Researcher: The target is a minor capsid protein from Vagococcus, possibly just one domain of it.

Target sequence: MSGVRIKIQTTGMKDKIKNAGKIAQEAVSVQIAVDSNEYIPKEFGALEASVFADSNFSRGQIIWGVHYAVFVYYGLHMRLRTDKNRNASHLWFEVAKTQKMGDWMRLVSNVYKKEL

The starting design is a 73-residue minibinder: SEEEEEILKEAKSILKVLKKSKLFKKKKKKEDGDDEEDDLEELFKFILEHLKSLFENLFIYVDNDKEMRKISQ

Computed backbone of the complex, before any changes:
């Protein structure tokens, strides 16, 4: 019986990696939503809130689900108010990615390091 | 690309932690370095593919118009 444990523990590394990946996917998805929302104009509070209502973070699905979201995201013809949010921008996910991609990768890596 | 290099760096960092773990060290009865090197390379490839898959499976949607954006792009 004593020799079997070593083989099981080695096989368990892949299972631990898969489990850590599930945790990391949800964690990074939530963080992406939070970080992206920092660039959403404050007059669009429903848009900001929709990412938490519409997303499936455990599956890596990050959804701003209000009907007008696409127009704000891509609409260069729209004027964005910056008086309450100086960082307000179109393409809020892409702006956040430029600033935070390293932090998101570090968050994922830290989940793996913690769970292993 | 820069994103691929970053993923490789993080995969190496995760492998480094695993090499120090008690689970990995209890496999020490395999004394031949060839066997250990093959096991390490397989584990690295597994970590790398998991990280790539994790970022490739992040889907960004606006307005439910089926506009998808993968974060690893």
């Amino acid at each position: 019986m004593s020799g079997v444990r070593i083989k099981i523990q080695t096989t368990g590394m892949k299972d631990k990696i898969k489990n850590a990946g599930k945790i990391a996917q949800e964690a990074v998805s939530v963080q992406i939503a939070v970080d992206s929302n920092e660039y959403i104009p404050k007059e669009f509070g429903a848009l900001e809130a929709s990412v938490f209502a519409d997303s499936n973070f455990s599956r890596g699905q990050i959804i701003w689900g209000v009907h007008y979201a696409v127009f704000v995201y891509y609409g260069l013809h729209m004027r964005l108010r910056t008086d309450k949010n100086r960082n307000a921008s179109h393409l809020w996910f892409e702006v956040a990615k430029t600033q935070k991609m390293g932090d998101w990768m570090r968050l994922v890596s830290n989940v793996y390091k913690k769970e292993l | 690309s820069e994103e691929e290099e970053e993923i490789l760096k993080e995969a190496k960092s995760i492998l480094k932690v695993l090499k120090k773990s008690k689970l990995f060290k209890k496999k020490k009865k395999k004394e031949d370095g060839d066997d250990e090197e093959d096991d390490l390379e397989e584990l690295f490839k597994f970590i790398l593919e998991h990280l790539k898959s994790l970022f490739e499976n992040l889907f960004i949607y606006v307005d439910n118009d089926k506009e998808m954006r993968k974060i690893s792009q």

Where does it sit?

Modeller: Its helices lie against the target's helices, and a short strand pairs with target residues G60 to W64. The structures are predicted, and every verdict on binding is computed from them rather than measured. Each trial alters the best design so far, the template, which is replaced only when a variant ranks better.

Researcher: What does E31F do? Binder E31 sits in a loop with no steady target contact.

Modeller: It ranks about the same, so the template stays. The ring meets target R5, apparently to little benefit.

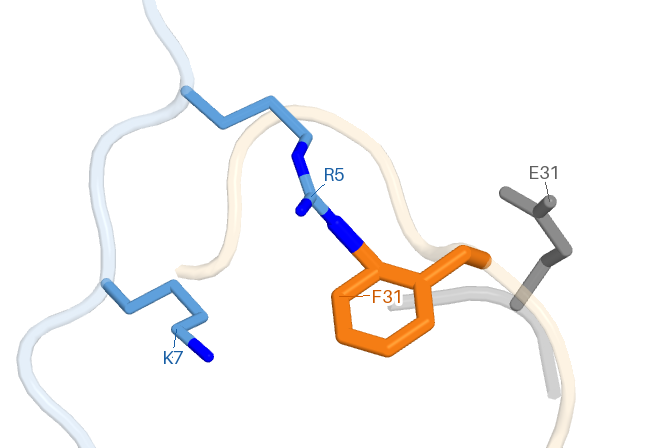
E31F near target R5 and K7, with the old side chain gray, the new one orange and target residues blue. Throughout, dashed lines are the polar contacts of just the one model drawn; the description keeps to bonds found in a majority of the models.

Researcher: And L43M, in helix 3, where leucine only grazes target M13 and I17?

Modeller: Predicted binding is stronger, and the change is kept. Methionine rests against target T10, M13 and K14, its longer, flexible chain probably filling space that leucine cannot reach.

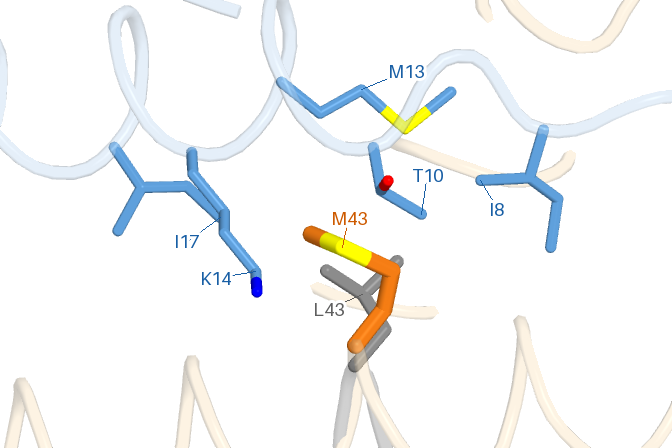
L43M among target T10, M13, K14 and I17.

Researcher: In the binder's strand, Y61 pairs its backbone with target I62 and W64 and leans on I63. What about Y61H?

Modeller: It scores below the template. Those contacts persist, but binder N57 loses its backbone hydrogen bond to target Q25. The smaller ring may seat this region less well.

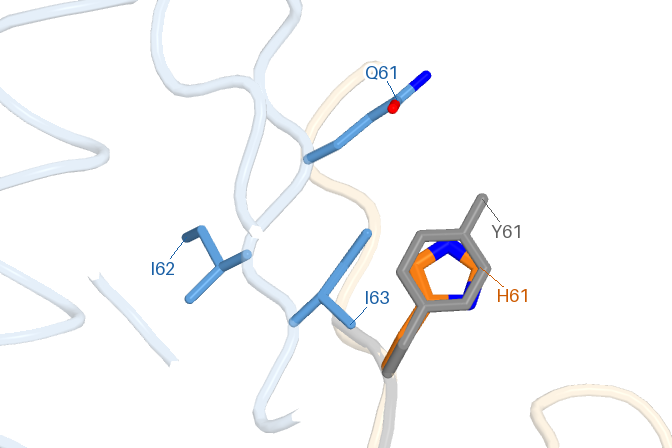
Y61H beside target Q61, I62 and I63.

Researcher: H50F replaces a helix 3 histidine that touches target I17 and K18 and hydrogen-bonds to Y112. How does it fare?

Modeller: Far worse. The binder can no longer be placed reliably, so there are no contacts to interpret. This position may need a polar side chain.

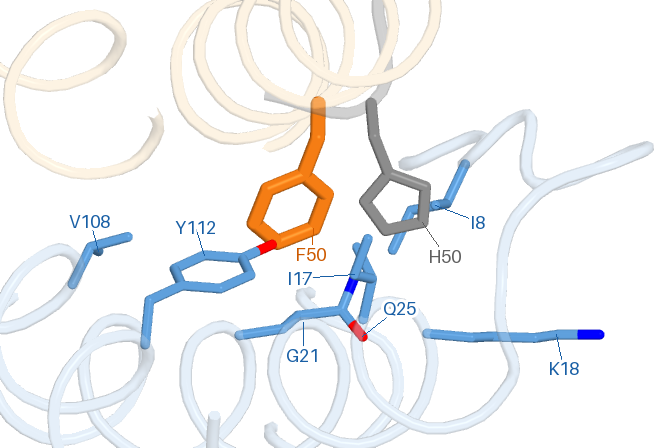
H50F with target I17, K18 and Y112.

Researcher: Back at the tyrosine lying on target I63, what does Y61E do?

Modeller: Predicted binding is weaker. Strand pairing and the I63 contact survive, but binder N57 again loses its backbone bond. Both replacements suggest that tyrosine's broad ring suits this hydrophobic neighbor better.

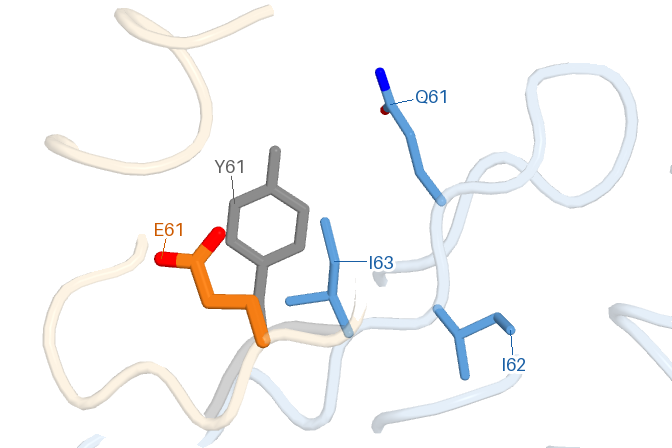
Y61E beside target Q61, I62 and I63.

Researcher: And F59R? That strand residue makes backbone hydrogen bonds to target G60 and I62.

Modeller: This ranks better and becomes the template. Arginine keeps those bonds, while binder L58 gains contact with target I32. The phenylalanine ring has no steady target partner, so a charged, water-friendly side chain plausibly fits better.

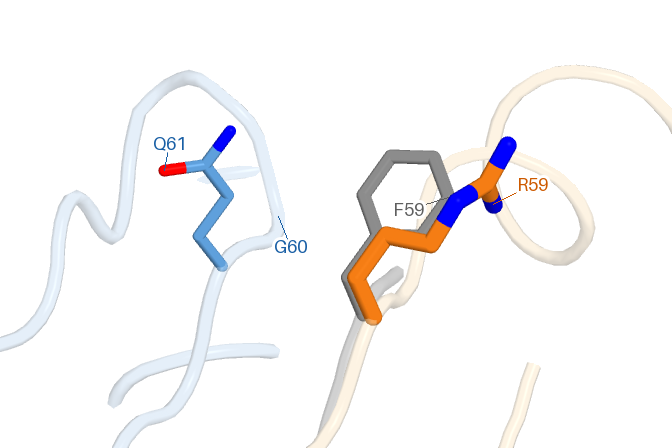
F59R beside target G60 and Q61.

Researcher: What about L58N, at the loop leucine touching target I32 and G60?

Modeller: It scores far below the template, and the binder's placement becomes uncertain. Asparagine is similar in size but polar, so it probably removes a hydrophobic anchor.

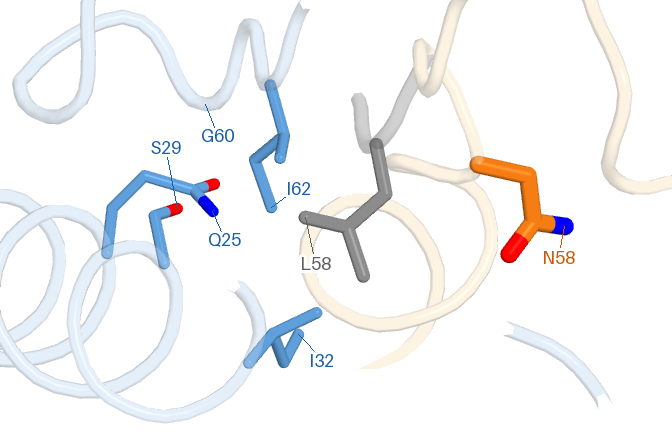
L58N among target Q25, I32, G60 and I62.

Researcher: Binder I71, in the tail loop, contacts target Y73 and F93. How does I71M compare?

Modeller: It ranks worse. Methionine leaves target Y73, keeps F93 and reaches K97, M101 and W104, with a backbone hydrogen bond to K97. These broader contacts don't explain the decline.

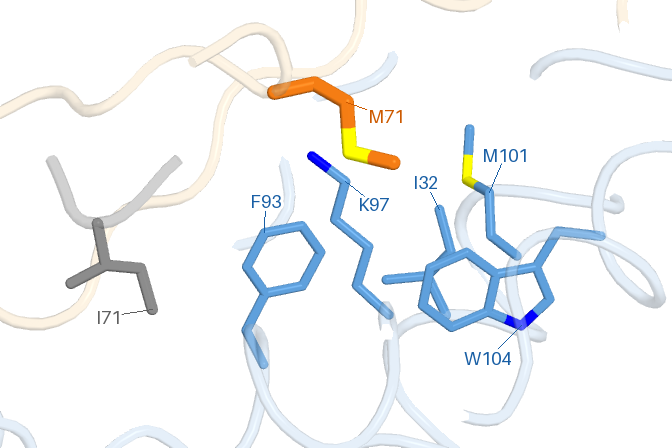
I71M with target F93, K97, M101 and W104.

Researcher: What of E42P/N57Q? In helix 3, E42 forms a salt bridge with target K14, and N57 hydrogen-bonds to target Q25.

Modeller: Together they weaken predicted binding. Proline loses the bridge, and glutamine only brushes target Q25 and G60. Proline may also strain the helix, but neither change can be blamed alone.

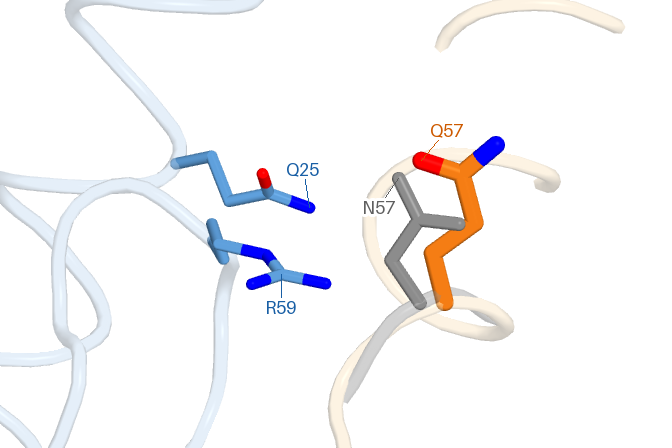
N57Q near target Q25 and R59.

Researcher: And S13A, in helix 1, where serine hydrogen-bonds to target K113?

Modeller: It scores below the template. Alanine has no hydroxyl and makes no lasting contact, which suggests that the bond is useful.

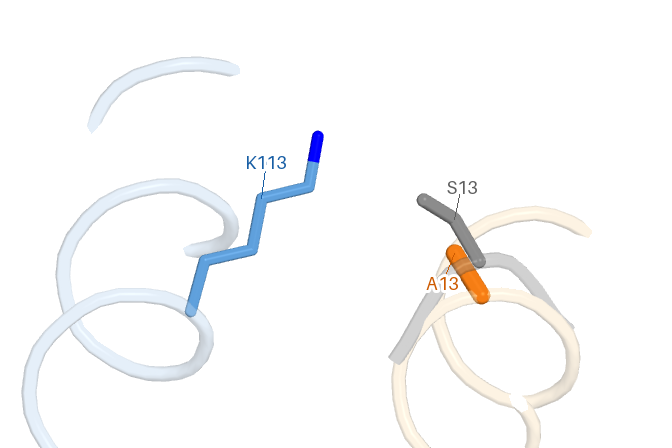
S13A near target K113.

Researcher: F24K changes a helix 2 residue lying against target I8 and M13. What happens?

Modeller: The ranking hardly moves, and phenylalanine stays. Lysine finds no steady partner, and binder L23 loses target M13 and K16, so this patch seems to contribute little.

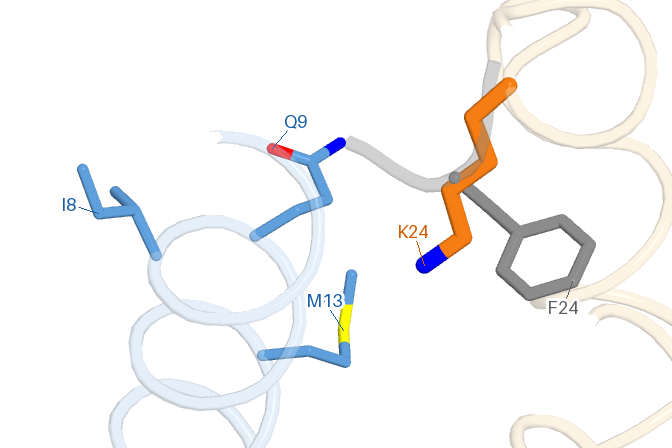
F24K with target I8, Q9 and M13.

Researcher: What about S13P/L18Y in helix 1? The serine bonds to target K113, and the leucine touches target M13 and L116.

Modeller: Predicted binding is far weaker. Proline scarcely reaches K113, and tyrosine keeps only M13. A disrupted helix or a crowded ring could be responsible; the trial doesn't separate them.

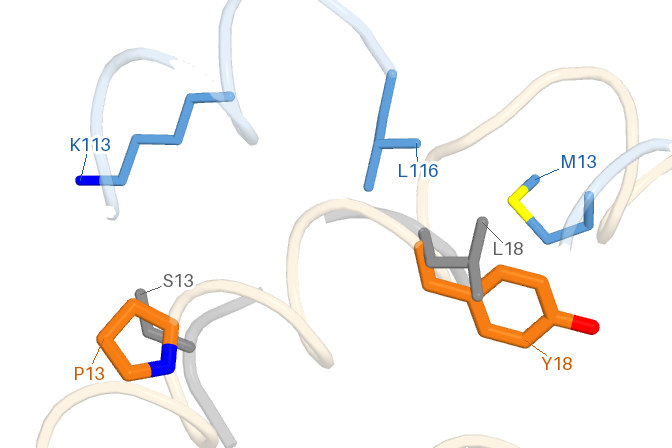
S13P/L18Y with target M13, K113 and L116.

Researcher: In the same helix, E10 rests on target S109 and hydrogen-bonds to it. How does E10Q do?

Modeller: It scores above the template and is carried forward. Glutamine makes the same contacts, so they don't explain the gain. Perhaps a neutral amide is easier to partly bury than a charge.

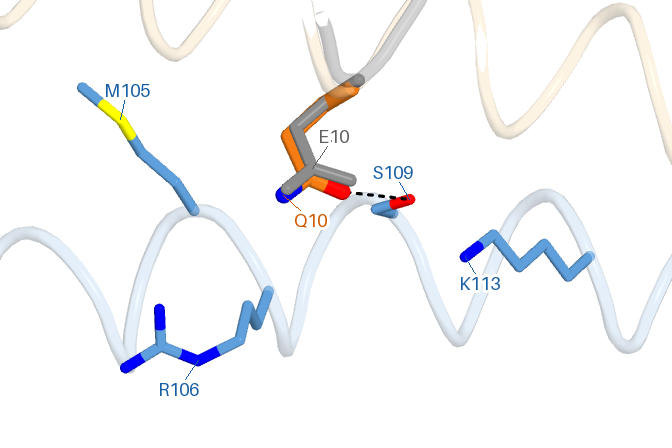
E10Q among target M105, R106, S109 and K113.

Researcher: And K25Q, where the helix 2 lysine just skims target Q9?

Modeller: Predicted binding is essentially unchanged, so the template stands. Glutamine has no steady target contact, as might be expected at a peripheral position.

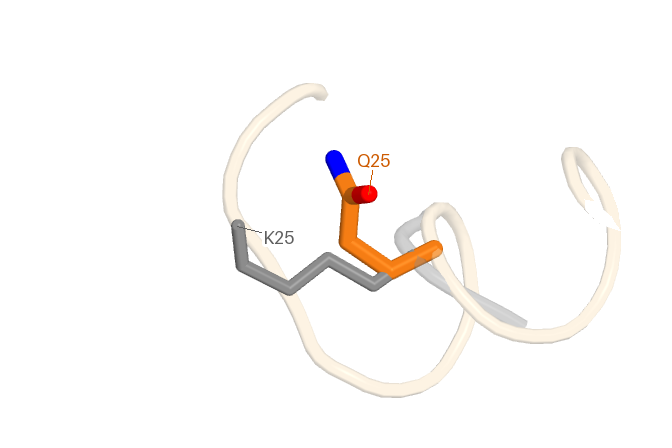
K25Q, with no target residue close enough to draw.

Researcher: What does H50E/D63G do? The histidine now touches target I17, while the loop aspartate contacts target H67 and pairs its backbone with W64.

Modeller: The pair ranks better, and both are kept. Glutamate retains I17 and forms a salt bridge with target K18; glycine keeps the backbone bond but loses H67. Charge pairing or a freer turn after the strand could help, though neither is isolated.

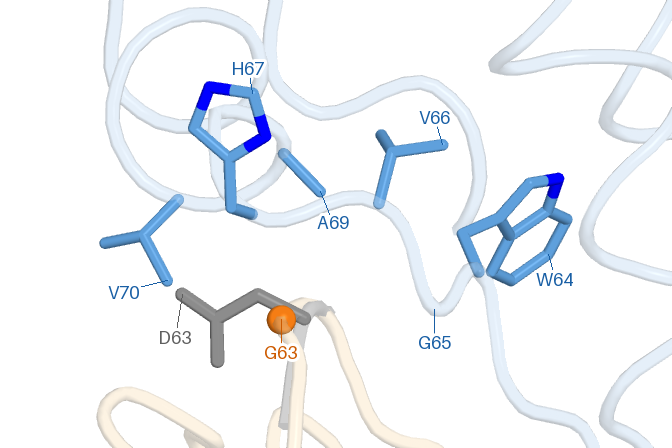
D63G near target W64, H67 and V70.

Researcher: The binder's strand residue V62 nestles among target W64, A69, V70 and Y73. What about V62Y?

Modeller: It comes out about level, and valine stays. Tyrosine adds target W92 and F93 and a hydrogen bond to Y73, but losses elsewhere, including binder E3's salt bridge with target K97, may offset that.

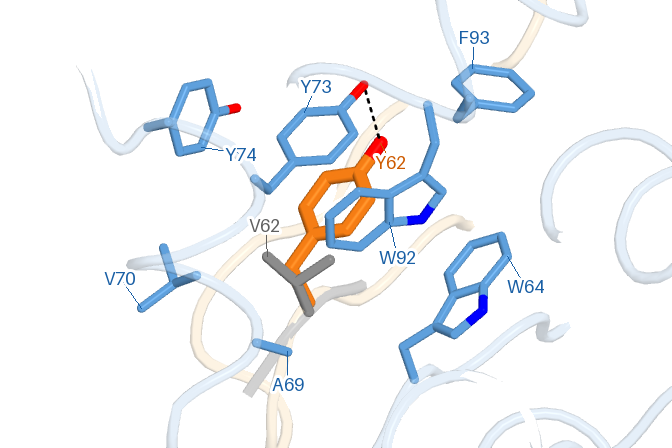
V62Y among target W64, Y73, W92 and F93.

Researcher: And F46K? That helix 3 ring covers target K14, I17 and K18.

Modeller: Predicted binding weakens. Lysine keeps only I17. It probably covers the surface less well, and it brings positive charge near the target's lysines.

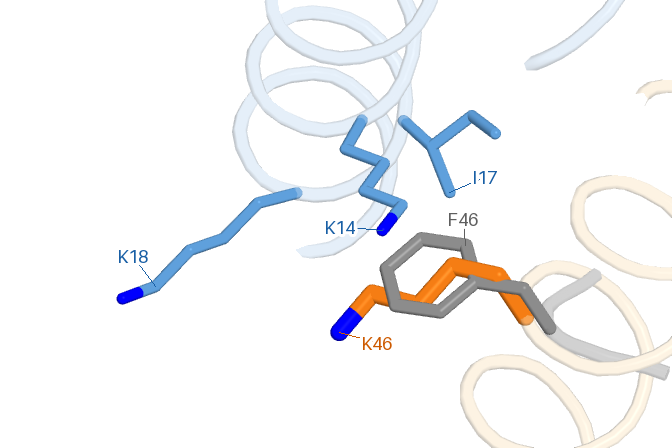
F46K with target K14, I17 and K18.

Researcher: How about I71F, at the tail isoleucine touching target Y73 and F93?

Modeller: It roughly ties with the template and isn't kept. The ring contacts target I32, F93, K97 and W104, and a backbone bond to K97 appears. As with methionine, wider contact brings no predicted gain.

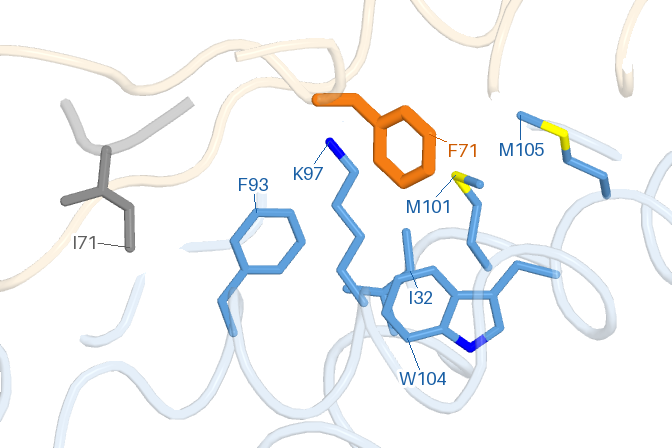
I71F with target I32, F93, K97 and W104.

Researcher: Which design is best overall?

Modeller: The one carrying E10Q/L43M/H50E/F59R/D63G. It ranks far better than the start, and its interface is confidently predicted.

Final sequence: SEEEEEILKQAKSILKVLKKSKLFKKKKKKEDGDDEEDDLEEMFKFILEELKSLFENLRIYVGNDKEMRKISQ

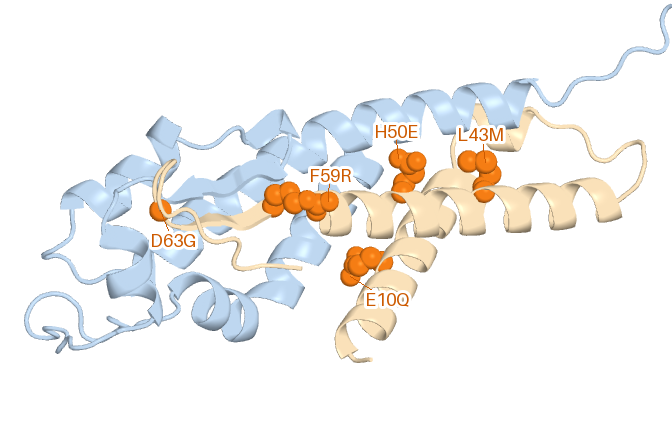
The final complex, with the target pale blue, the binder pale orange and side chains that differ from the start as orange spheres.

Researcher: So what does this target want from a binder?

Modeller: The predictions favor hydrophobic side chains at the main contacts: binder M43 and F46 along the target helix from T10 to K18, and binder L58 against target I32. They favor a strand paired with target G60 to W64, with arginine over phenylalanine at binder position 59 and tyrosine at 61.

Around these, they favor polar partners: binder Q10 for target S109 and binder S13 for target K113. Binder E50, facing target K18, is supported only together with G63.

They disfavor asparagine at binder position 58, phenylalanine at 50 and lysine at 46. Helix prolines also look risky, though each comes paired with another change. Larger side chains at binder positions 31, 62 and 71 add contacts without strengthening predicted binding.